Mutations in an antibody Fv against a Methylobacterium oxalidis integrase DNA-binding domain-containing protein

An arginine on a helix was the most distinctive residue of this site, a positive charge lying between a phenylalanine and a stretch of mixed polar and hydrophobic surface. The target was an integrase DNA-binding domain-containing protein from Methylobacterium oxalidis, possibly just one domain of it, and the binder was an antibody Fv. All structures were predicted, and each mutation's effect was computed from them rather than measured.

Target sequence: MAQRPHPFVIDIKPAWHTPGRYTYSVGRIGKPKSYSAQTFATFSEARLAAQAELNELITAWERDSA

Starting design: VH: QVQLVQSGAEVKKPGSSVKVSCKASGGTFSELLISWVRQAPGQGLEWMGWIDVFLDATNYAQKFQGRVIITADESSNTAYMELNSLKSEDTAVYYCAKMDFLSSKSDPGDEFLVPDIWGQGTMVTVSS VL: DIVLTQTPLSLPVSLGDQASISCRSSQSLLDSNGNTDTHWYLQKPGQSPKLLIYKVSNRYSGVPDRFSGSGSGTDFTLKISRVEAEDLGVYFCSQITGFPRTTFGAGTKLELK

Here is the predicted structure of the unmutated complex.
């Protein structure tokens, strides 16, 4: 059966203050977003970090909903 | 190996919308980053945008911002590209392509995303 | 936006000729990390593009060694040391910025004289 849709929104973005580096934003739908604590040298590194954080958020959310 | 199979050709009127599908097989769909590229008859290739499937995160070319919507459905292993407010200039073959991490020979630890596996293309004709 | 200008737009050849295709960028393609993500594709008639060369000079899996890529900064070249019939078609250069947005050149048609 399909799992319940999670409420998180995550995007990878160029770092505003540090040209040539990347960050990601994360938040719940309809709420203010926060940015990753660090910036990343490549898009690929930011992508992996964003995927890892989203997975952790989904896992915690599913646990709290059980 | 990943394979991408696209939906069939479409004929559309100006002002309407088209939604092209791109079904992936032979890999893990949630790990994919899928690009959309179009090619007008006798013309070159024009990048439209991409989606990171797991993140449901998109990036669109400025030319298409506001007219294109790229989505992914993990339950069907299918990505979609919807182009709205069609004009005759939108007549083209539309391709999906997966991006892959490829290493440089000179720096093997530095991987790059590049479109490497392409769908067969979907012809969209916009005429009155 | 970065513009890639390919020359020539049409390149008539005989089989066995050496072919050389140029791609020039409107601005330097070195990113802040020192990387250059210029790639080459071949599109045969009625087919989707196929990746030939990635990151300037790296041959994709299965690509014959008669294909070579070179270049730096704003000028990039694809060479075919001995053209075969299977090499005919349209060649595209492309570039990917660090936030993987792709730009393509207009294409070079490699065709028989």

Binder residues carry H: or L: for the heavy or light chain, numbered sequentially along each, and target residues have no prefix. At the start, CDR-H2 lay against the helix bearing Arg47, H:Trp50 and L:Pro100 rested on Phe43, and CDR-L3 reached the neighbouring strands. Each mutant was made from the working design, the best so far, and replaced it only if predicted to be better.

The first mutant, H:F54Y, added a hydroxyl to a CDR-H2 ring that lay against Gln51, Leu54 and Asn55 on the helix. Its predicted engagement with the target faded sharply. No reliable pose emerged, so the cause could only be inferred: the ring's tip may have had no room or partner for a hydroxyl.

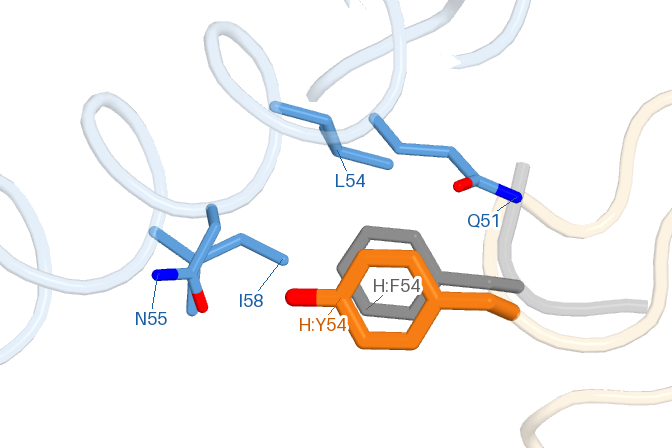
H:F54Y laid onto the earlier pose by Gln51, Leu54 and Asn55, with the old side chain gray, the new one orange and target residues blue. In every panel, a dashed line is a polar contact in that particular model; a bond that most other predictions lack is treated as absent in the text.

H:A57L/H:L113I changed a CDR-H2 alanine that grazed Ile10 and Asp11 and a CDR-H3 leucine that rested on Phe43. The pair was worth a look, because it improved predicted binding, and it became the working design. H:Leu57 packed against Asp11 and Ile12, while H:Ile113 had no consistent contact. H:Phe54 gained Ile58, H:Leu55 lost Ile12, and H:Leu33 drew back from Phe43 and Arg47. Better coverage of the strand was a plausible reason, though neither mutation was tested alone.

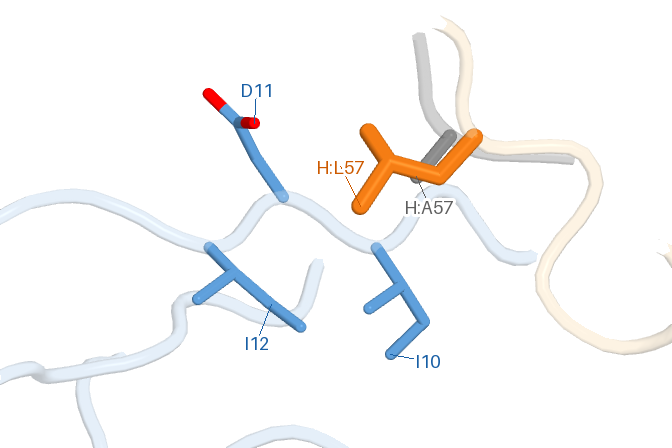
H:A57L beside Ile10, Asp11 and Ile12.

L:F99M replaced a CDR-L3 phenylalanine that touched Ile12, Pro14, Tyr22 and Phe43 and made a backbone hydrogen bond to Tyr22. The prediction was a better binder, and the mutation was kept. Methionine lacked that hydrogen bond but held the same packing partners and added Lys13. Its flexible side chain probably followed this uneven hydrophobic patch more closely than a rigid ring.

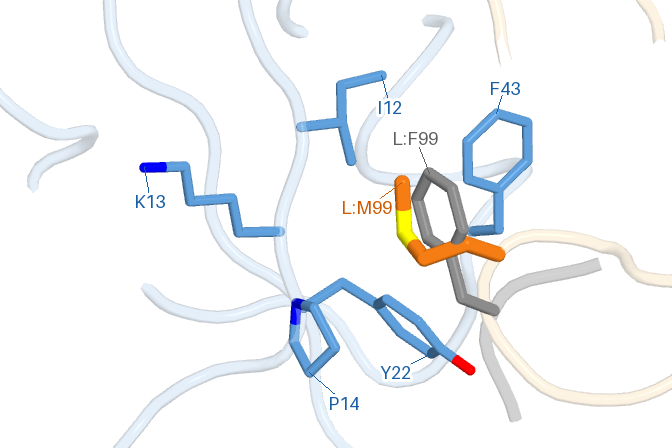
L:F99M among Ile12, Lys13, Pro14, Tyr22 and Phe43.

H:L57A/H:F101L shortened the leucine on Asp11 and Ile12 and replaced a CDR-H3 ring lying on Ser44 and Arg47. Per the model, it probably left recognition of the target intact, and the working design stood. Both new residues only brushed the target, H:Leu55 regained Ile12, and H:Asp52 lost its packing against Arg47. Either neither large side chain mattered much or their effects cancelled, which left the value of H:Leu57 uncertain.

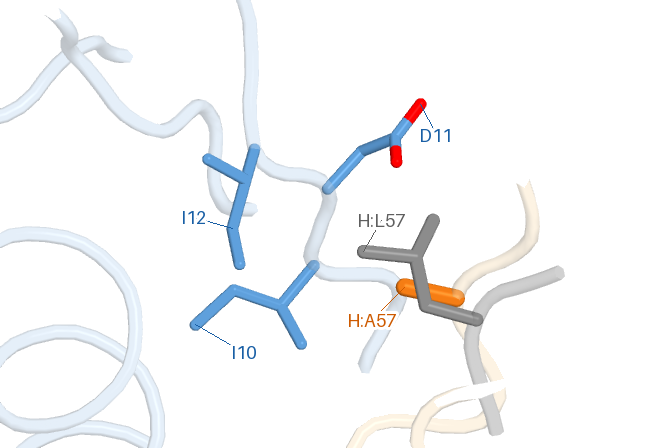
H:L57A beside Ile10, Asp11 and Ile12.

H:D52E lengthened the CDR-H2 aspartate that lay against Arg47 and formed a salt bridge with it. The mutant's engagement with the target was predicted to fall steeply. The model could not place it with confidence. Since the charge was unchanged, the position seemed to demand a carboxylate at just the right reach.

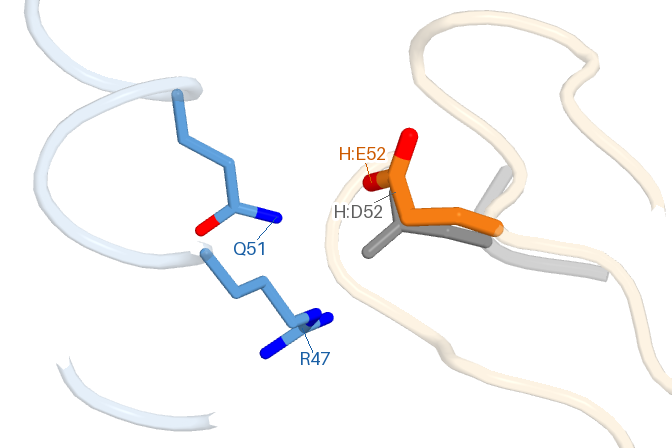
H:D52E laid onto the earlier pose beside Arg47 and Gln51.

H:L32I altered a CDR-H1 leucine in only marginal contact with Arg47. It impaired predicted binding and was set aside. Isoleucine was just as marginal, but H:Ile113 lost a contact with Phe43 that it had by then acquired. Branching next to the backbone may have shifted the loops, though the local contacts did not explain the loss.

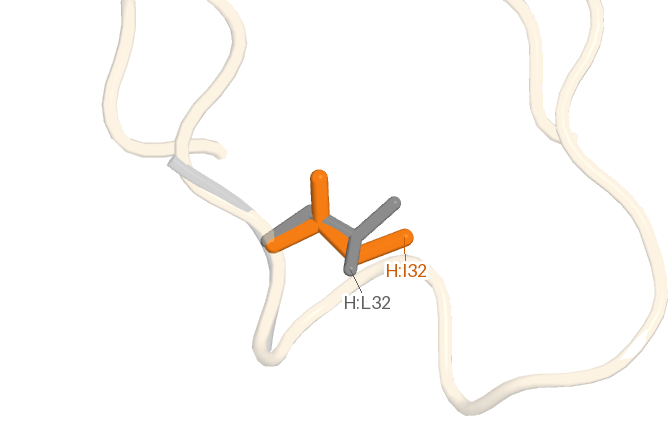
The H:L32I site, with no target residue close enough to draw.

H:L33V/H:D52I combined a change at a leucine skimming Phe43 and Arg47 with a hydrophobic replacement for the salt-bridging aspartate. The modelled result was a much worse binder. It had no dependable pose. Leaving Arg47 without its charged partner was the likelier cause, but the valine's share could not be separated.

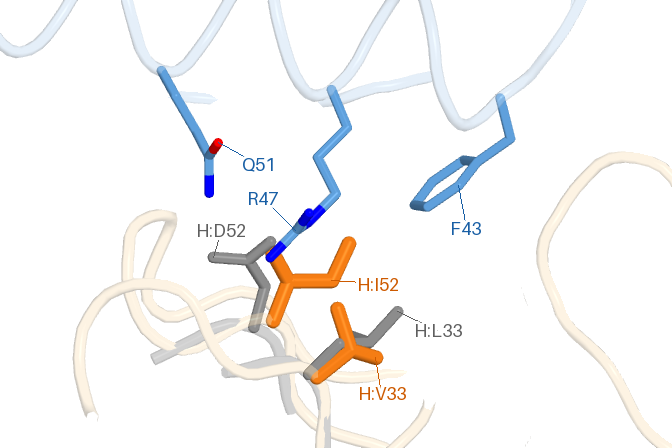
H:D52I and H:L33V laid onto the earlier pose near Phe43, Arg47 and Gln51.

H:F101D put a small acid in place of the ring on Ser44 and Arg47. Per the model, it probably enhanced recognition of the target, and it joined the working design. H:Asp101 hydrogen-bonded to Ser44, and H:Glu111 gained a hydrogen bond to Thr42 while coming close to the like charge of Glu45. This polar end of the helix seemed to prefer a hydrogen-bonding partner to hydrophobic cover. The positive charge of Arg47 may also have helped, although no new salt bridge appeared.

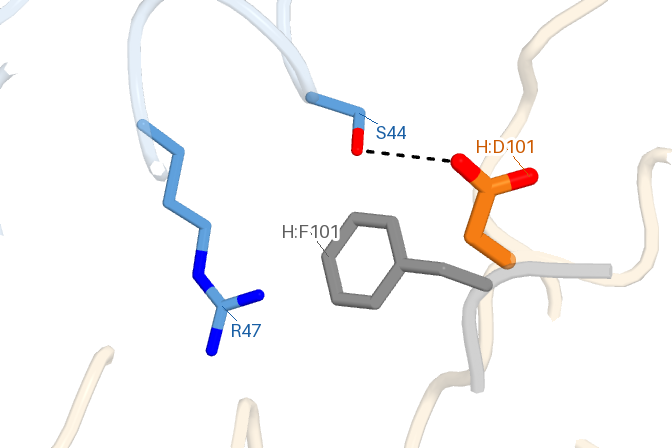
H:F101D beside Ser44 and Arg47.

H:D52Q/H:I113M replaced the aspartate, now bonded to both Arg47 and Gln51, and the isoleucine, now packed against Phe43 and Ser44. Predicted engagement with the target dropped greatly. No trustworthy pose was found. Glutamine is both longer than aspartate and neutral, so the result fitted the earlier changes at H:52, though methionine may have contributed.

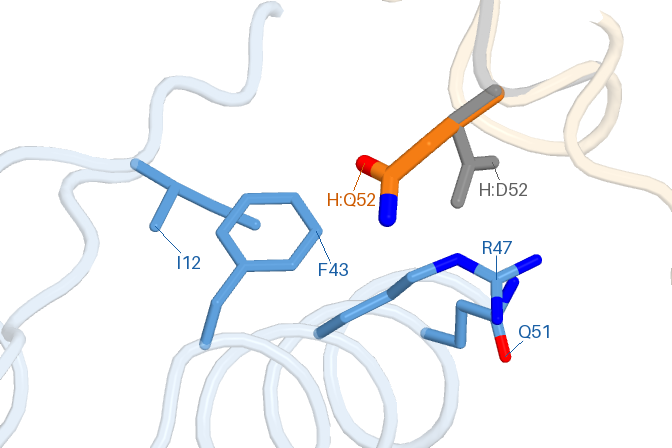
H:D52Q laid onto the earlier pose near Ile12, Phe43, Arg47 and Gln51.

H:P108L/L:S32Q changed a CDR-H3 proline at the fringe of Glu45 and a CDR-L1 serine at the fringe of Pro19 and Gly20. It did not appreciably move predicted binding and was not kept. The leucine made no lasting contact, the glutamine stayed peripheral, and H:Glu111 lost its hydrogen bond to Thr42. Both positions probably lay too far out to matter much.

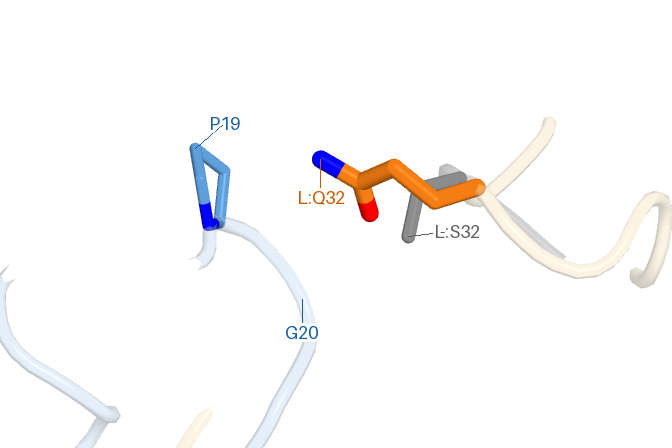
L:S32Q near Pro19 and Gly20.

H:L55M replaced the CDR-H2 leucine seated between Ile10 on the strand and Ala50, Gln51 and Leu54 on the helix. The model indicated a worse binder. Methionine retained all those neighbours and also reached Arg47, so lost contacts were not the explanation. Leucine's compact, forked end may simply have filled the groove better.

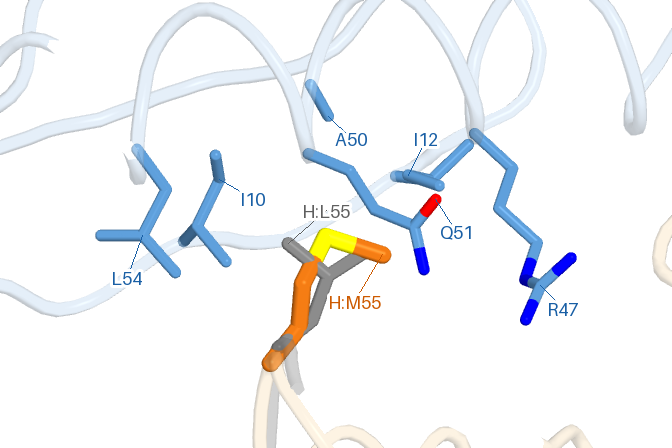
H:L55M among Ile10, Arg47, Ala50, Gln51 and Leu54.

H:S30V changed a CDR-H1 serine that had no regular contact with the target. Per the model, recognition probably stayed as it was, and the serine remained. Valine found no partner either, as expected for a position outside the interface.

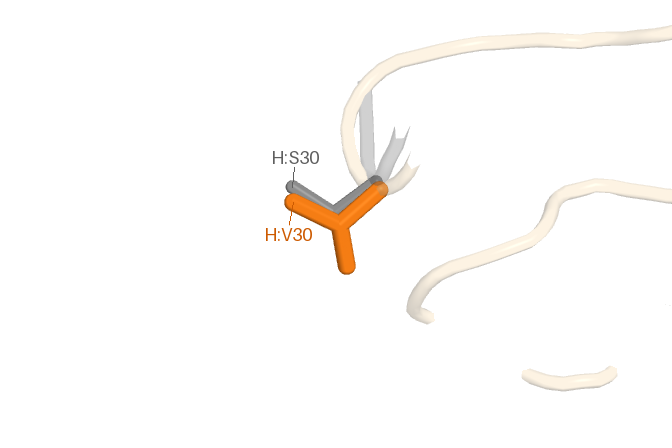
The H:S30V site, with no target residue within drawing range.

H:F54L/L:G98L replaced the ring on Gln51, Leu54, Asn55 and Ile58, along with a CDR-L3 glycine whose backbone hydrogen-bonded to Tyr22. Engagement with the target weakened severely in the prediction. H:Leu54 held only Gln51, L:Leu98 traded the hydrogen bond for packing on Pro14 and Tyr22, and H:Glu111 picked up Ser44. Either the uncovered helix or the lost bond could have been responsible.

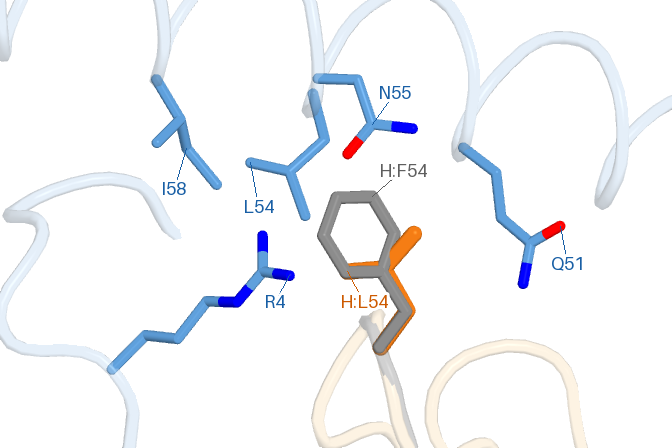
H:F54L beside Gln51, Leu54, Asn55 and Ile58.

H:L55I moved the branch point of the leucine in the groove formed by Ile10, Ala50, Gln51 and Leu54. It reduced predicted binding. Isoleucine kept Ile10 and Gln51 but lost Ala50 and Leu54, while H:Glu111 exchanged its Thr42 hydrogen bond for contact with Ser44. Together with the methionine result, this suggested that the groove selected for shape as well as hydrophobicity.

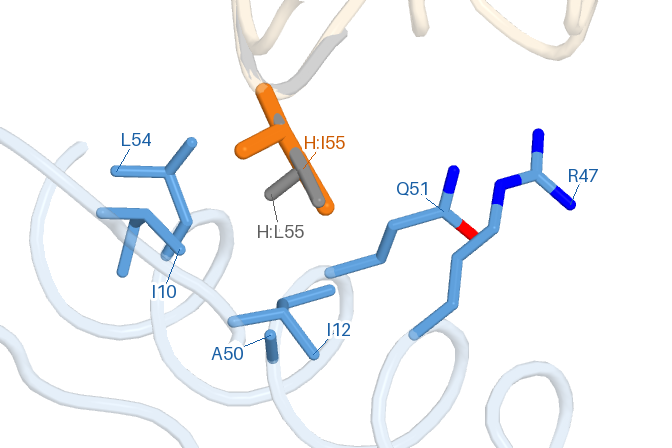
H:L55I among Ile10, Ala50, Gln51 and Leu54.

H:L32Y/H:P108Y placed tyrosines at positions that only glanced off Arg47 and Glu45, respectively. The forecast was essentially no change in binding, and neither was adopted. H:Tyr32 still scarcely met Arg47, and H:Tyr108 had no stable contact. Tolerance of so large a ring suggested that the earlier isoleucine at H:32 had suffered from its shape rather than its bulk.

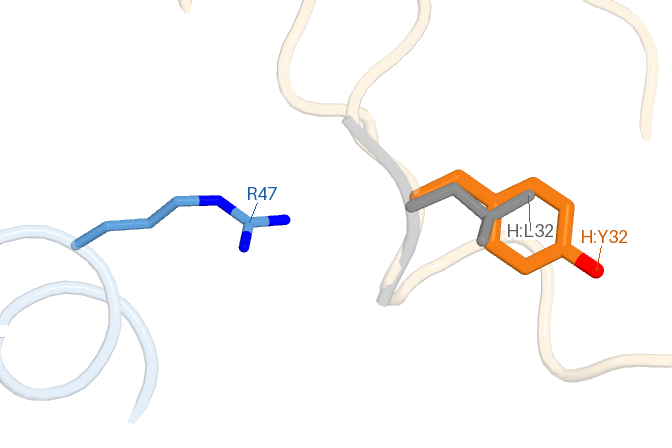
H:L32Y near Arg47.

H:E111N neutralized the CDR-H3 glutamate that hydrogen-bonded to Thr42 and sat near Glu45. Per the model, recognition was probably about unchanged, so the glutamate stayed. Asparagine lay against Thr42 and Ser44 without the hydrogen bond. Relief of repulsion may have offset the lost bond, or both may have been minor.

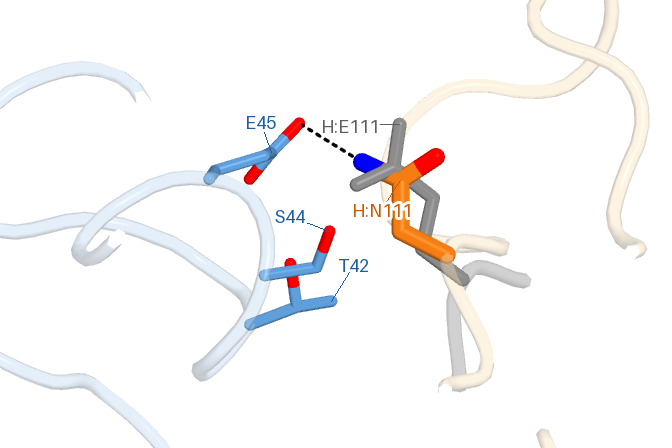
H:E111N beside Thr42, Ser44 and Glu45.

H:L57P put proline in place of the leucine covering Asp11 and Ile12. The mutant's computed engagement with the target declined steeply. Proline just grazed Ile10 and Asp11, H:Leu55 regained Ile12, H:Leu32 gained a backbone hydrogen bond to Arg47, and H:Glu111 moved off Glu45. Alanine had made equally slight contact without such a penalty, albeit in a double mutant, so proline's constraint on the CDR-H2 backbone was the likelier cause.

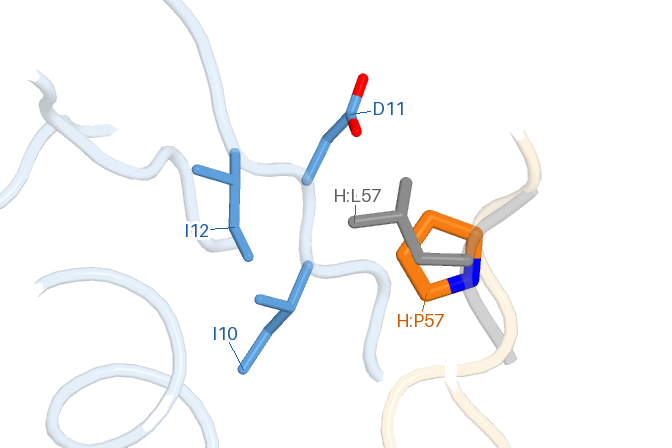
H:L57P beside Ile10, Asp11 and Ile12.

H:F54D swapped the ring spanning Gln51, Leu54, Asn55 and Ile58 for a short acid. It badly impaired predicted binding. The model settled on no convincing pose. A carboxylate would be a poor cover for Leu54 and Ile58, and with tyrosine and the leucine-containing pair also faring badly, the surface appeared to want a broad, wholly nonpolar ring.

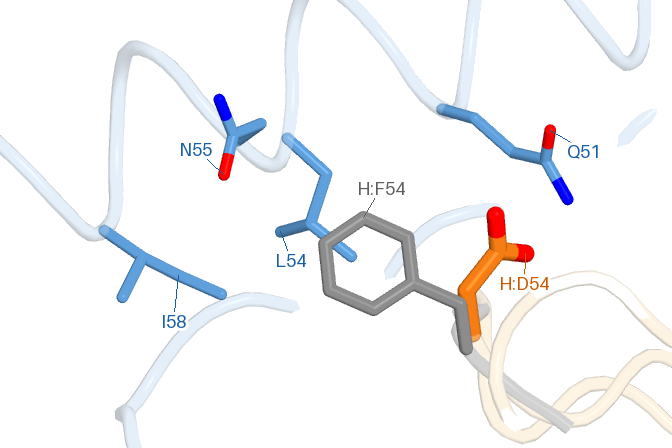
H:F54D laid onto the earlier pose beside Gln51, Leu54, Asn55 and Ile58.

The best design overall carried H:A57L/H:F101D/H:L113I/L:F99M. It was predicted to bind far better than the start, with a confidently modelled interface.

Final design: VH: QVQLVQSGAEVKKPGSSVKVSCKASGGTFSELLISWVRQAPGQGLEWMGWIDVFLDLTNYAQKFQGRVIITADESSNTAYMELNSLKSEDTAVYYCAKMDDLSSKSDPGDEFIVPDIWGQGTMVTVSS VL: DIVLTQTPLSLPVSLGDQASISCRSSQSLLDSNGNTDTHWYLQKPGQSPKLLIYKVSNRYSGVPDRFSGSGSGTDFTLKISRVEAEDLGVYFCSQITGMPRTTFGAGTKLELK

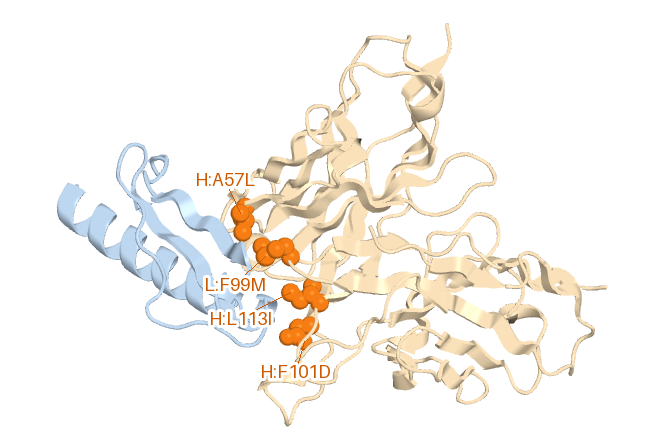
The whole final complex, with the target pale blue, the binder pale orange and side chains that differ from the start as orange spheres.

The predictions favored an interface built around CDR-H2: aspartate at H:52 for Arg47 and Gln51, phenylalanine at H:54 across the helix from Gln51 to Ile58, and leucine at H:55 in the groove beside Ile10. Even conservative replacements at these positions lowered predicted binding. On either side, the model preferred flexible, hydrophobic methionine at L:99 over the Ile12, Pro14, Tyr22 and Phe43 patch, and small, polar aspartate at H:101 facing Ser44. H:Leu57 and H:Ile113 were favored only as a pair, and L:Gly98 seemed prudent to keep for its bond to Tyr22. H:Trp50 and L:Pro100 on Phe43, and H:Glu31 with its backbone bond to Arg47, were never varied.

Changes tried at H:30, H:108, H:111 and L:32 made little predicted difference. The computed results argued against lengthening or neutralizing H:Asp52, adding polarity at H:54, reshaping H:Leu55, and placing isoleucine at H:32 or proline at H:57.